User: The target is YedL, a Bordetella N-acetyltransferase, or possibly one domain of it: MELETAYWDGELVIAVQPREARMSHWIHAPRAWRSLDGQMLFDLTDSDWDLYGVSGDDEDCLVLALRRYPGAGPLVRLTIARGSLDMHLEGRSLPADDLLQQLQAWTDA

My starting antibody Fv is: VH: EVQLVESGGGVVQPGRSLRLSCAASGFTFGYIFMHWVRQAPGRGLEWVAVIEFFTGKTHYVDSVKGRFTISRDNSKNTLYLQMNSLRAEDTAVYFCASPKRPSTGNLEYWGQGTLVTVSS VL: DIQMTQSPSSLSASVGDRVTITCRASQSIDIELNWYQQKPGKAPNLLIFAIDFLQSGVPSRFSGSGSGTEFTLTISSLQPEDFAAYYCLQTYDYPWTFGQGTRLEIK

Computed backbone of the complex, before any changes:
Amino acid sequence: MELETAYWDGELVIAVQPREARMSHWIHAPRAWRSLDGQMLFDLTDSDWDLYGVSGDDEDCLVLALRRYPGAGPLVRLTIARGSLDMHLEGRSLPADDLLQQLQAWTDA
Amino acid sequence: EVQLVESGGGVVQPGRSLRLSCAASGFTFGYIFMHWVRQAPGRGLEWVAVIEFFTGKTHYVDSVKGRFTISRDNSKNTLYLQMNSLRAEDTAVYFCASPKRPSTGNLEYWGQGTLVTVSS
Amino acid sequence: DIQMTQSPSSLSASVGDRVTITCRASQSIDIELNWYQQKPGKAPNLLIFAIDFLQSGVPSRFSGSGSGTEFTLTISSLQPEDFAAYYCLQTYDYPWTFGQGTRLEIK
């Protein structure tokens, strides 16, 4: 079961797939695409990455707070630009790479 | 536009019951954990209870366990708090609160509260 | 239960001042710490979630910091609308617990 949220008049859609990881703590694993043509930006739905929160949704840039859960690691910030949908992970561009692969590399470092 | 509107507060004697309601509109009810938070006059905020989506699991602050019951009716987009065996220390403004999206713990939406006064 | 100890309980300051409010958790709560502002007669407003994520629409003079058990809310330059009560909230375990609150008053 997925719950969808549309941003910027539907230019970007983010869907989360909830599952319970421990009592009253849920992982909301996200995937995102451009609504116009269905172009996938990322898909974390088979991972332990939780969309903990979202800010900036009435601005030119959306900030996604991602955490690996369960675990004690810090949040990771993914930004998505309005219009271009360019992504940055902790300020580093993600033009060609799979987000999950980049998150796994970040976690292993 | 999201709205949460509480009702059902009033003045009651100790030992009596009240049922609070929180009417929700403007979001997908039934995917959201719903909470009650209270504030005694001149005091700080106290979390009271939650009802989880999907599982229907509930949790309470210890001081209300066995006396209060949180529930919801998804067909009416309404959250309830049944308060039995009321005590003077239950006197407070009661807020319902929720996250904006199915996420972990951000109480982003709040009602304006309903006052419950328990006194003889 | 996780206890949240907030300090100071009250604070007087002038417009333009930098202020800090602290919360200490009785155990590690990871990143699950939020800050709320409440004006008299109103519901609380979420300012910051997850220690340092500013909620949409909140002015950039608000910031959060900390880790584990020690957390700080900072207002870099007070404005007249910032005179309010402030609360931290842990969401790591039930029951969720607020700090006792800090009343920020105009000097």

Where does it sit?

Model: Across several strands and adjoining loops, with the heavy chain around Met1, Leu3, Trp26 and His28, and the light chain around Arg22, Tyr52, Arg67, Leu75 and Arg77. Every structure and binding verdict here is computed, not measured. Antibody residues carry H: or L: and are numbered sequentially along each chain; unprefixed residues are the target's.

User: H:Phe33 rests on Trp26, and L:Ser56 hydrogen-bonds to Gly56 and Asp57. Verdict on H:F33D with L:S56Y?

Model: Neutral, as predicted, so the start remains the working design. The pose shifts and the aspartate loses Trp26, while the tyrosine reaches Tyr7, Val54, Asp58 and Leu62. Gain and loss may cancel.

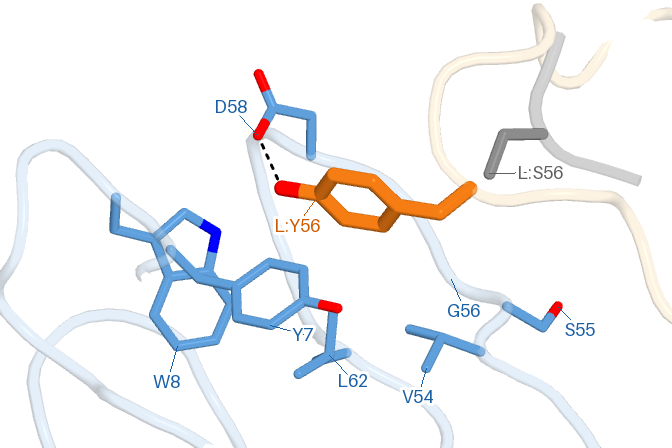
L:S56Y near Tyr7, Val54, Asp58 and Leu62, with the old side chain gray, the new orange and the target blue. These views use one predicted model apiece and draw its polar contacts as dashes; a bond that most other predictions lack is treated as absent in the text.

User: H:Phe53 and H:Phe54 touch Met1, the latter also Trp26. Tell me plainly whether H:F53D with H:F54D helps or harms binding.

Model: It harms predicted binding. Both lose Met1, and H:Asp54 only grazes Trp26. Carboxylates probably suit this greasy patch poorly.

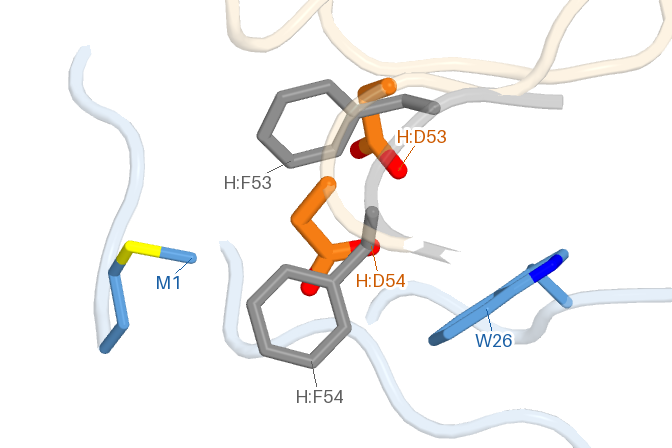
H:F53D and H:F54D beside Met1 and Trp26.

User: Framework residue L:Phe49 lies along Tyr52 through Ser55, and L:Ala50 meets Tyr52. Does the candidate with L:F49Y and L:A50Y hold on more tightly?

Model: Seemingly not; its predicted grip loosens greatly. No reliable pose emerges, so crowding by the neighbouring tyrosines is only a guess.

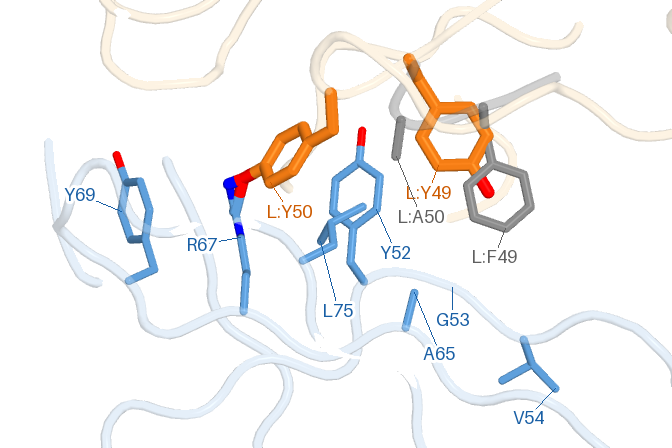
L:F49Y and L:A50Y with Tyr52, Arg67 and Leu75.

User: H:Phe33 contacts Trp26, while L:Thr91 skims His25 and Tyr52. Verdict on H:F33L with L:T91S?

Model: Detrimental, by prediction. Leucine finds no stable contact, serine only brushes Tyr52, and L:Glu32 loses its His25 hydrogen bond. Lost aromatic packing may contribute.

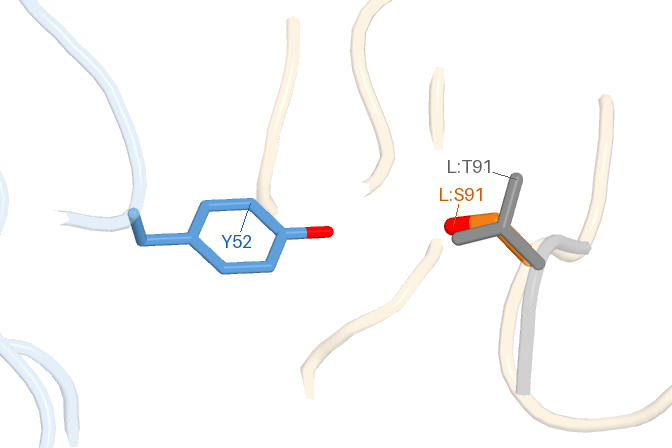
L:T91S beside Tyr52.

User: H:Phe53 touches Met1; L:Phe53 covers Val63, Ala65, Leu75 and Arg77. Does H:F53Y with L:F53I help or harm?

Model: Neither, really, in the model. The tyrosine moves to Leu3 and the isoleucine keeps only Leu75. Rearranged hydrogen bonds elsewhere may offset the reduced packing.

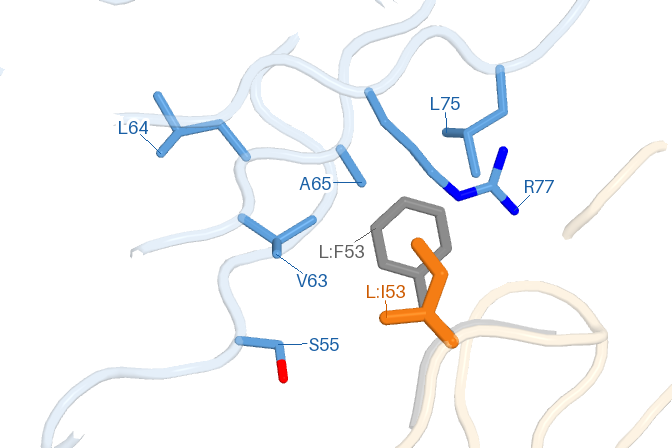
L:F53I near Val63, Ala65, Leu75 and Arg77.

User: L:Phe49 and L:Ala50 share Tyr52. Do L:F49V and L:A50F tighten the hold?

Model: Seemingly not; the modelled grip loosens. Valine keeps only Tyr52. The new ring covers Tyr52, Arg67 and Leu75, apparently at its neighbours' expense: L:Ile31 loses Tyr52 and Leu75, and L:Glu32 loses Tyr52.

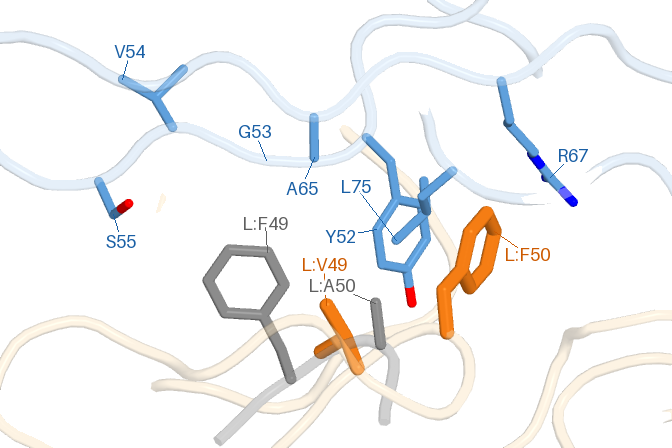
L:F49V and L:A50F around Tyr52, Arg67 and Leu75.

User: H:Tyr31 lies against Met1 and Leu3, and H:Phe33 against Trp26. Verdict on H:Y31W with H:F33R?

Model: Detrimental, as computed. Tryptophan adds Glu2 and Pro18, but arginine hardly reaches Ser24 or Trp26. The extra surface may not repay the loss of phenylalanine.

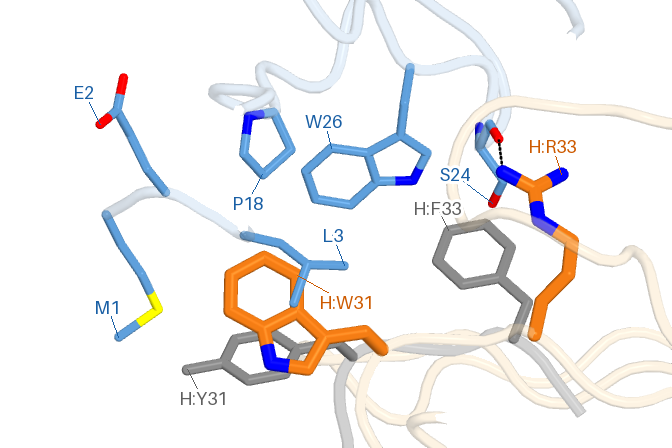
H:Y31W and H:F33R with Met1, Leu3, Pro18 and Trp26.

User: H:Glu52 touches Ser24 and sits near the like-charged Glu20; L:Phe49 spans Tyr52 through Ser55. Plainly, does H:E52T with L:F49L help or harm?

Model: It helps predicted binding, and this candidate becomes the working design. Threonine makes no lasting contact and leucine keeps only Tyr52, while L:Asp30 gains a salt bridge to Arg67. Relieved charge repulsion and a resettled light chain are both plausible causes, but cannot be separated.

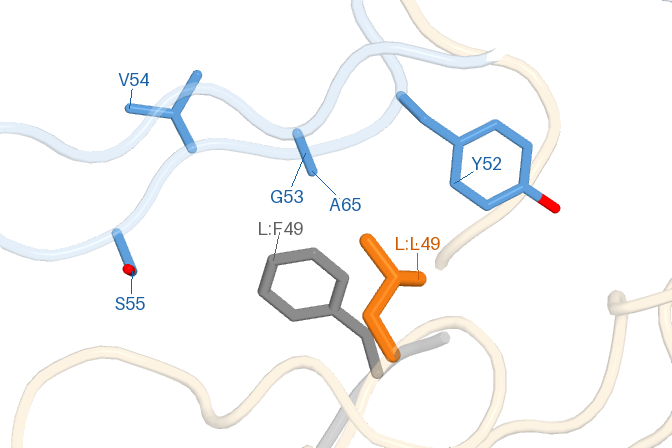
L:F49L beside Tyr52, Gly53, Val54 and Ser55.

User: L:Leu49 now meets Tyr52, and L:Tyr94 meets Ser24. Does the candidate with L:L49I and L:Y94G hold more tightly?

Model: Seemingly not; its computed grip weakens. Isoleucine retains Tyr52, but glycine scarcely reaches Ser24. Losing the ring or loosening the loop may outweigh new bonds to Arg22 and His28 elsewhere.

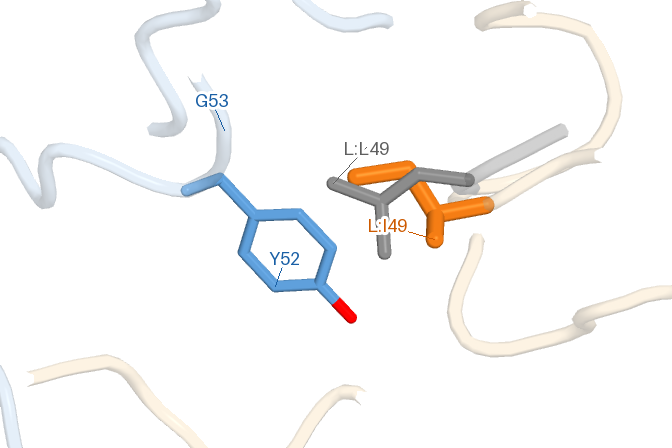
L:L49I beside Tyr52 and Gly53.

User: L:Asp52 makes a salt bridge and backbone hydrogen bond with Arg77. L:Phe53 now covers Gly53 through Ser55, Val63, Ala65 and Leu75. Verdict on L:D52E with L:F53S?

Model: Strongly detrimental, by prediction. Glutamate only grazes Pro74 and Arg77. Serine hydrogen-bonds to Arg77, probably a poor exchange for broad packing and a salt bridge.

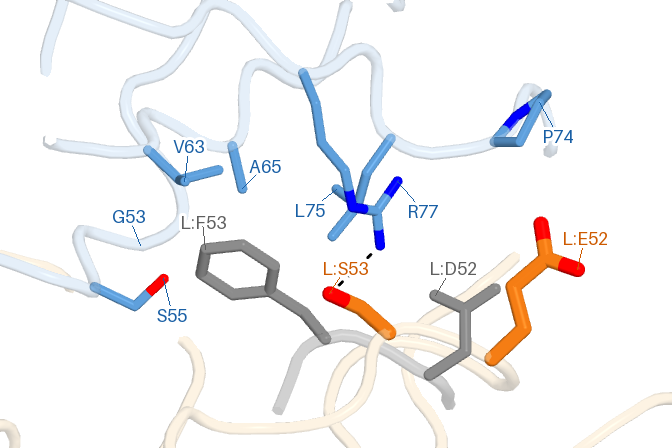
L:D52E and L:F53S near Val63, Ala65, Leu75 and Arg77.

User: L:Ile31 leans on Arg67 and Leu75, and L:Thr91 skims His25 and Tyr52. Does L:I31V with L:T91I help or harm?

Model: It harms modelled binding severely. L:Ile91 settles against Tyr52, but the shorter L:Val31 makes only glancing contacts, suggesting that reach matters there.

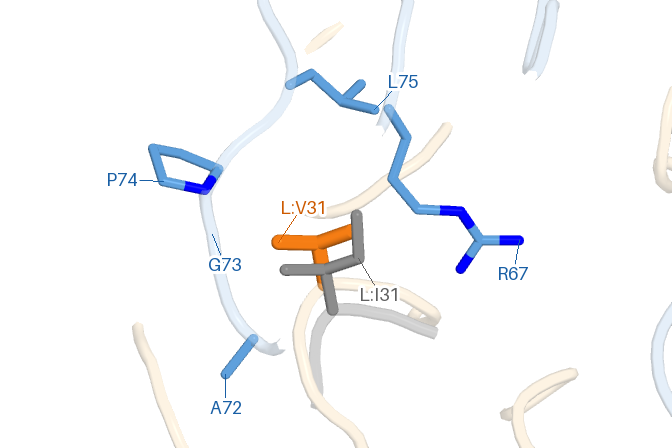
L:I31V near Arg67, Pro74 and Leu75.

User: L:Asp52 pairs with Arg77, and L:Tyr92 brushes His25. Do L:D52E and L:Y92Q give a tighter hold?

Model: Seemingly not; the expected grip slackens. Glutamine's backbone hydrogen-bonds to Arg22 and His25, yet glutamate again loses the Arg77 bridge. Equal charge apparently cannot replace aspartate's geometry.

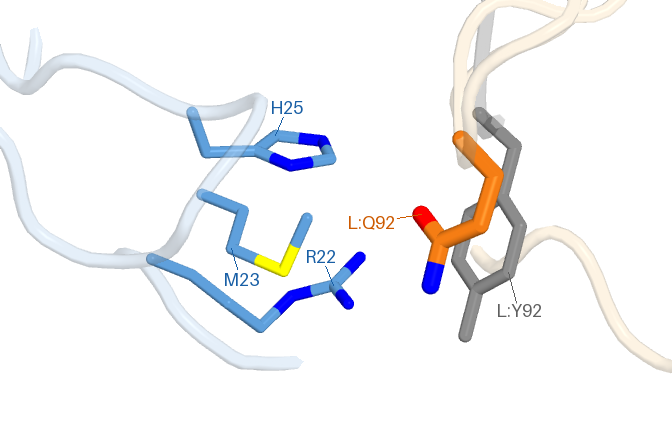
L:Y92Q beside Arg22, Met23 and His25.

User: L:Asp30 bridges to Arg67 and touches Gly71 and Ala72; L:Ser56 bonds to Gly56's backbone. Verdict on L:D30N with L:S56A?

Model: Detrimental, in the model. Asparagine keeps only Ala72, and alanine makes a backbone hydrogen bond to Ser55. The missing charge or hydroxyl could be responsible.

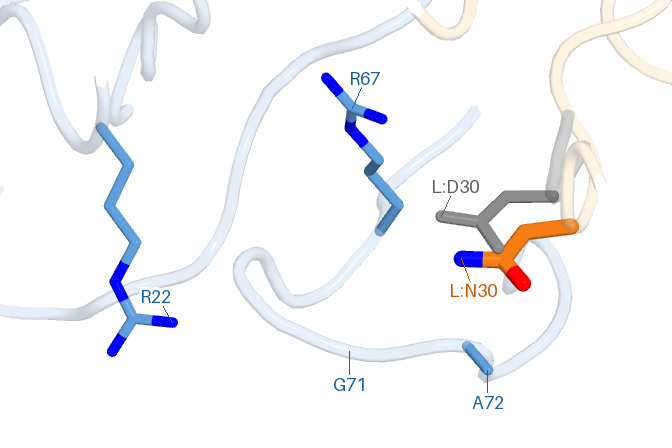
L:D30N near Arg67, Gly71 and Ala72.

User: H:Arg101 rests on Val54, and L:Tyr92 grazes His25. Tell me whether H:R101W with L:Y92N helps or harms.

Model: Neither, really, as predicted. Asparagine still grazes His25, while tryptophan covers Thr5, Ile14 and Val16. Losses elsewhere, including L:Asp30's salt bridge, may cancel that gain.

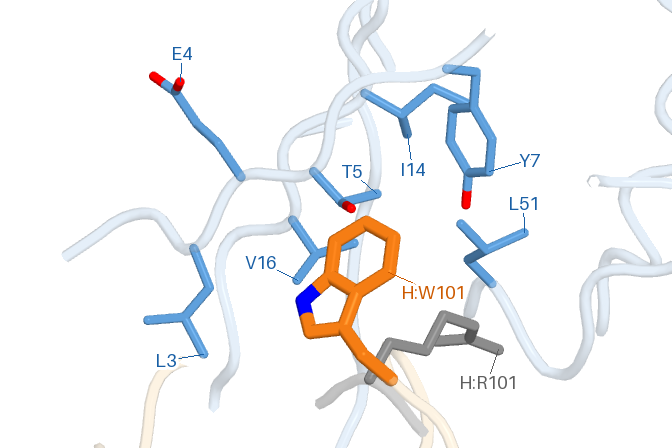
H:R101W among Thr5, Ile14 and Val16.

User: H:Arg101 touches Val54, and H:Ser103 skims His28 and Tyr52. Does the candidate with H:R101H and H:S103G hold more tightly?

Model: Seemingly yes; its predicted grip tightens, making it the working design. Histidine meets Leu3, glycine brushes Leu51 and Tyr52, and H:Pro102 gains a backbone hydrogen bond to His28. H:Thr52 and H:Lys57 also reach Met23. Together, the smaller residues may let the loop seat better.

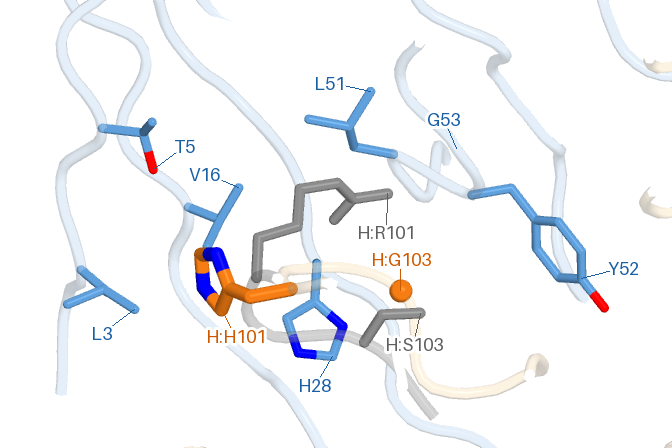
H:R101H and H:S103G near Leu3, His28, Leu51 and Tyr52.

User: H:Pro102 nestles against Val16, His28 and Leu51, while H:Asn106 has no stable partner. Verdict on H:P102L with H:N106L?

Model: Strongly detrimental, as computed. H:Leu102 touches only Leu3, losing the His28 bond, and H:Leu106 finds no partner. Proline's fit and rigidity probably matter, though the other change could also disturb the loop.

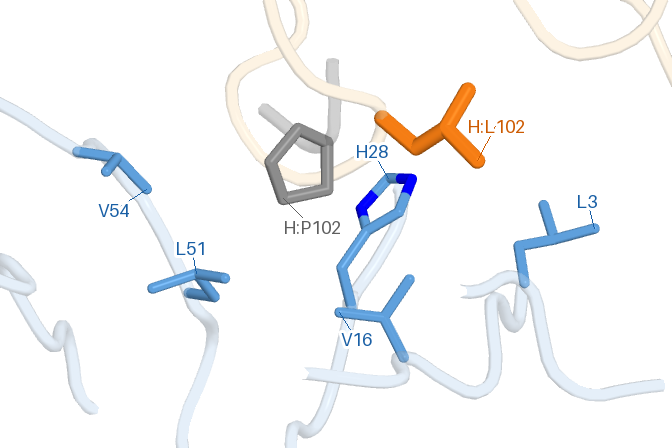
H:P102L near Leu3, Val16, His28 and Leu51.

User: Which design comes out best?

Model: The one carrying H:E52T, H:R101H, H:S103G and L:F49L. It is predicted to bind far better than the start, with a confidently modelled interface: VH: EVQLVESGGGVVQPGRSLRLSCAASGFTFGYIFMHWVRQAPGRGLEWVAVITFFTGKTHYVDSVKGRFTISRDNSKNTLYLQMNSLRAEDTAVYFCASPKHPGTGNLEYWGQGTLVTVSS VL: DIQMTQSPSSLSASVGDRVTITCRASQSIDIELNWYQQKPGKAPNLLILAIDFLQSGVPSRFSGSGSGTEFTLTISSLQPEDFAAYYCLQTYDYPWTFGQGTRLEIK

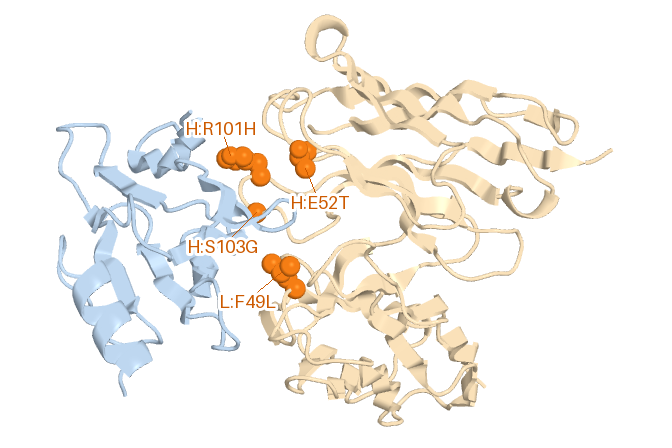
The final complex, with the target pale blue, the binder pale orange and changed side chains as orange spheres.

User: What does this target want from a binder?

Model: Since the changes come in pairs, individual preferences are inferences. On the heavy chain, the predictions favor aromatics at H:31, H:33, H:53 and H:54 over Met1, Leu3 and Trp26, a neutral H:52 near Glu20, and H:Pro102 against His28, flanked by histidine and glycine.

On the light chain, they favor leucine at L:49 and a small L:50 against Tyr52, with hydrophobic L:31 and L:53 reaching Leu75. Acidic residues complement the target's arginines: L:Asp30 and L:Glu32 near Arg67, L:Asp52 at Arg77 and L:Asp93 at Arg22.

They argue against carboxylates at H:53 and H:54, large rings at L:50, shortening L:Ile31, lengthening L:Asp52, replacing H:Pro102, and tiny residues at L:53 or L:94.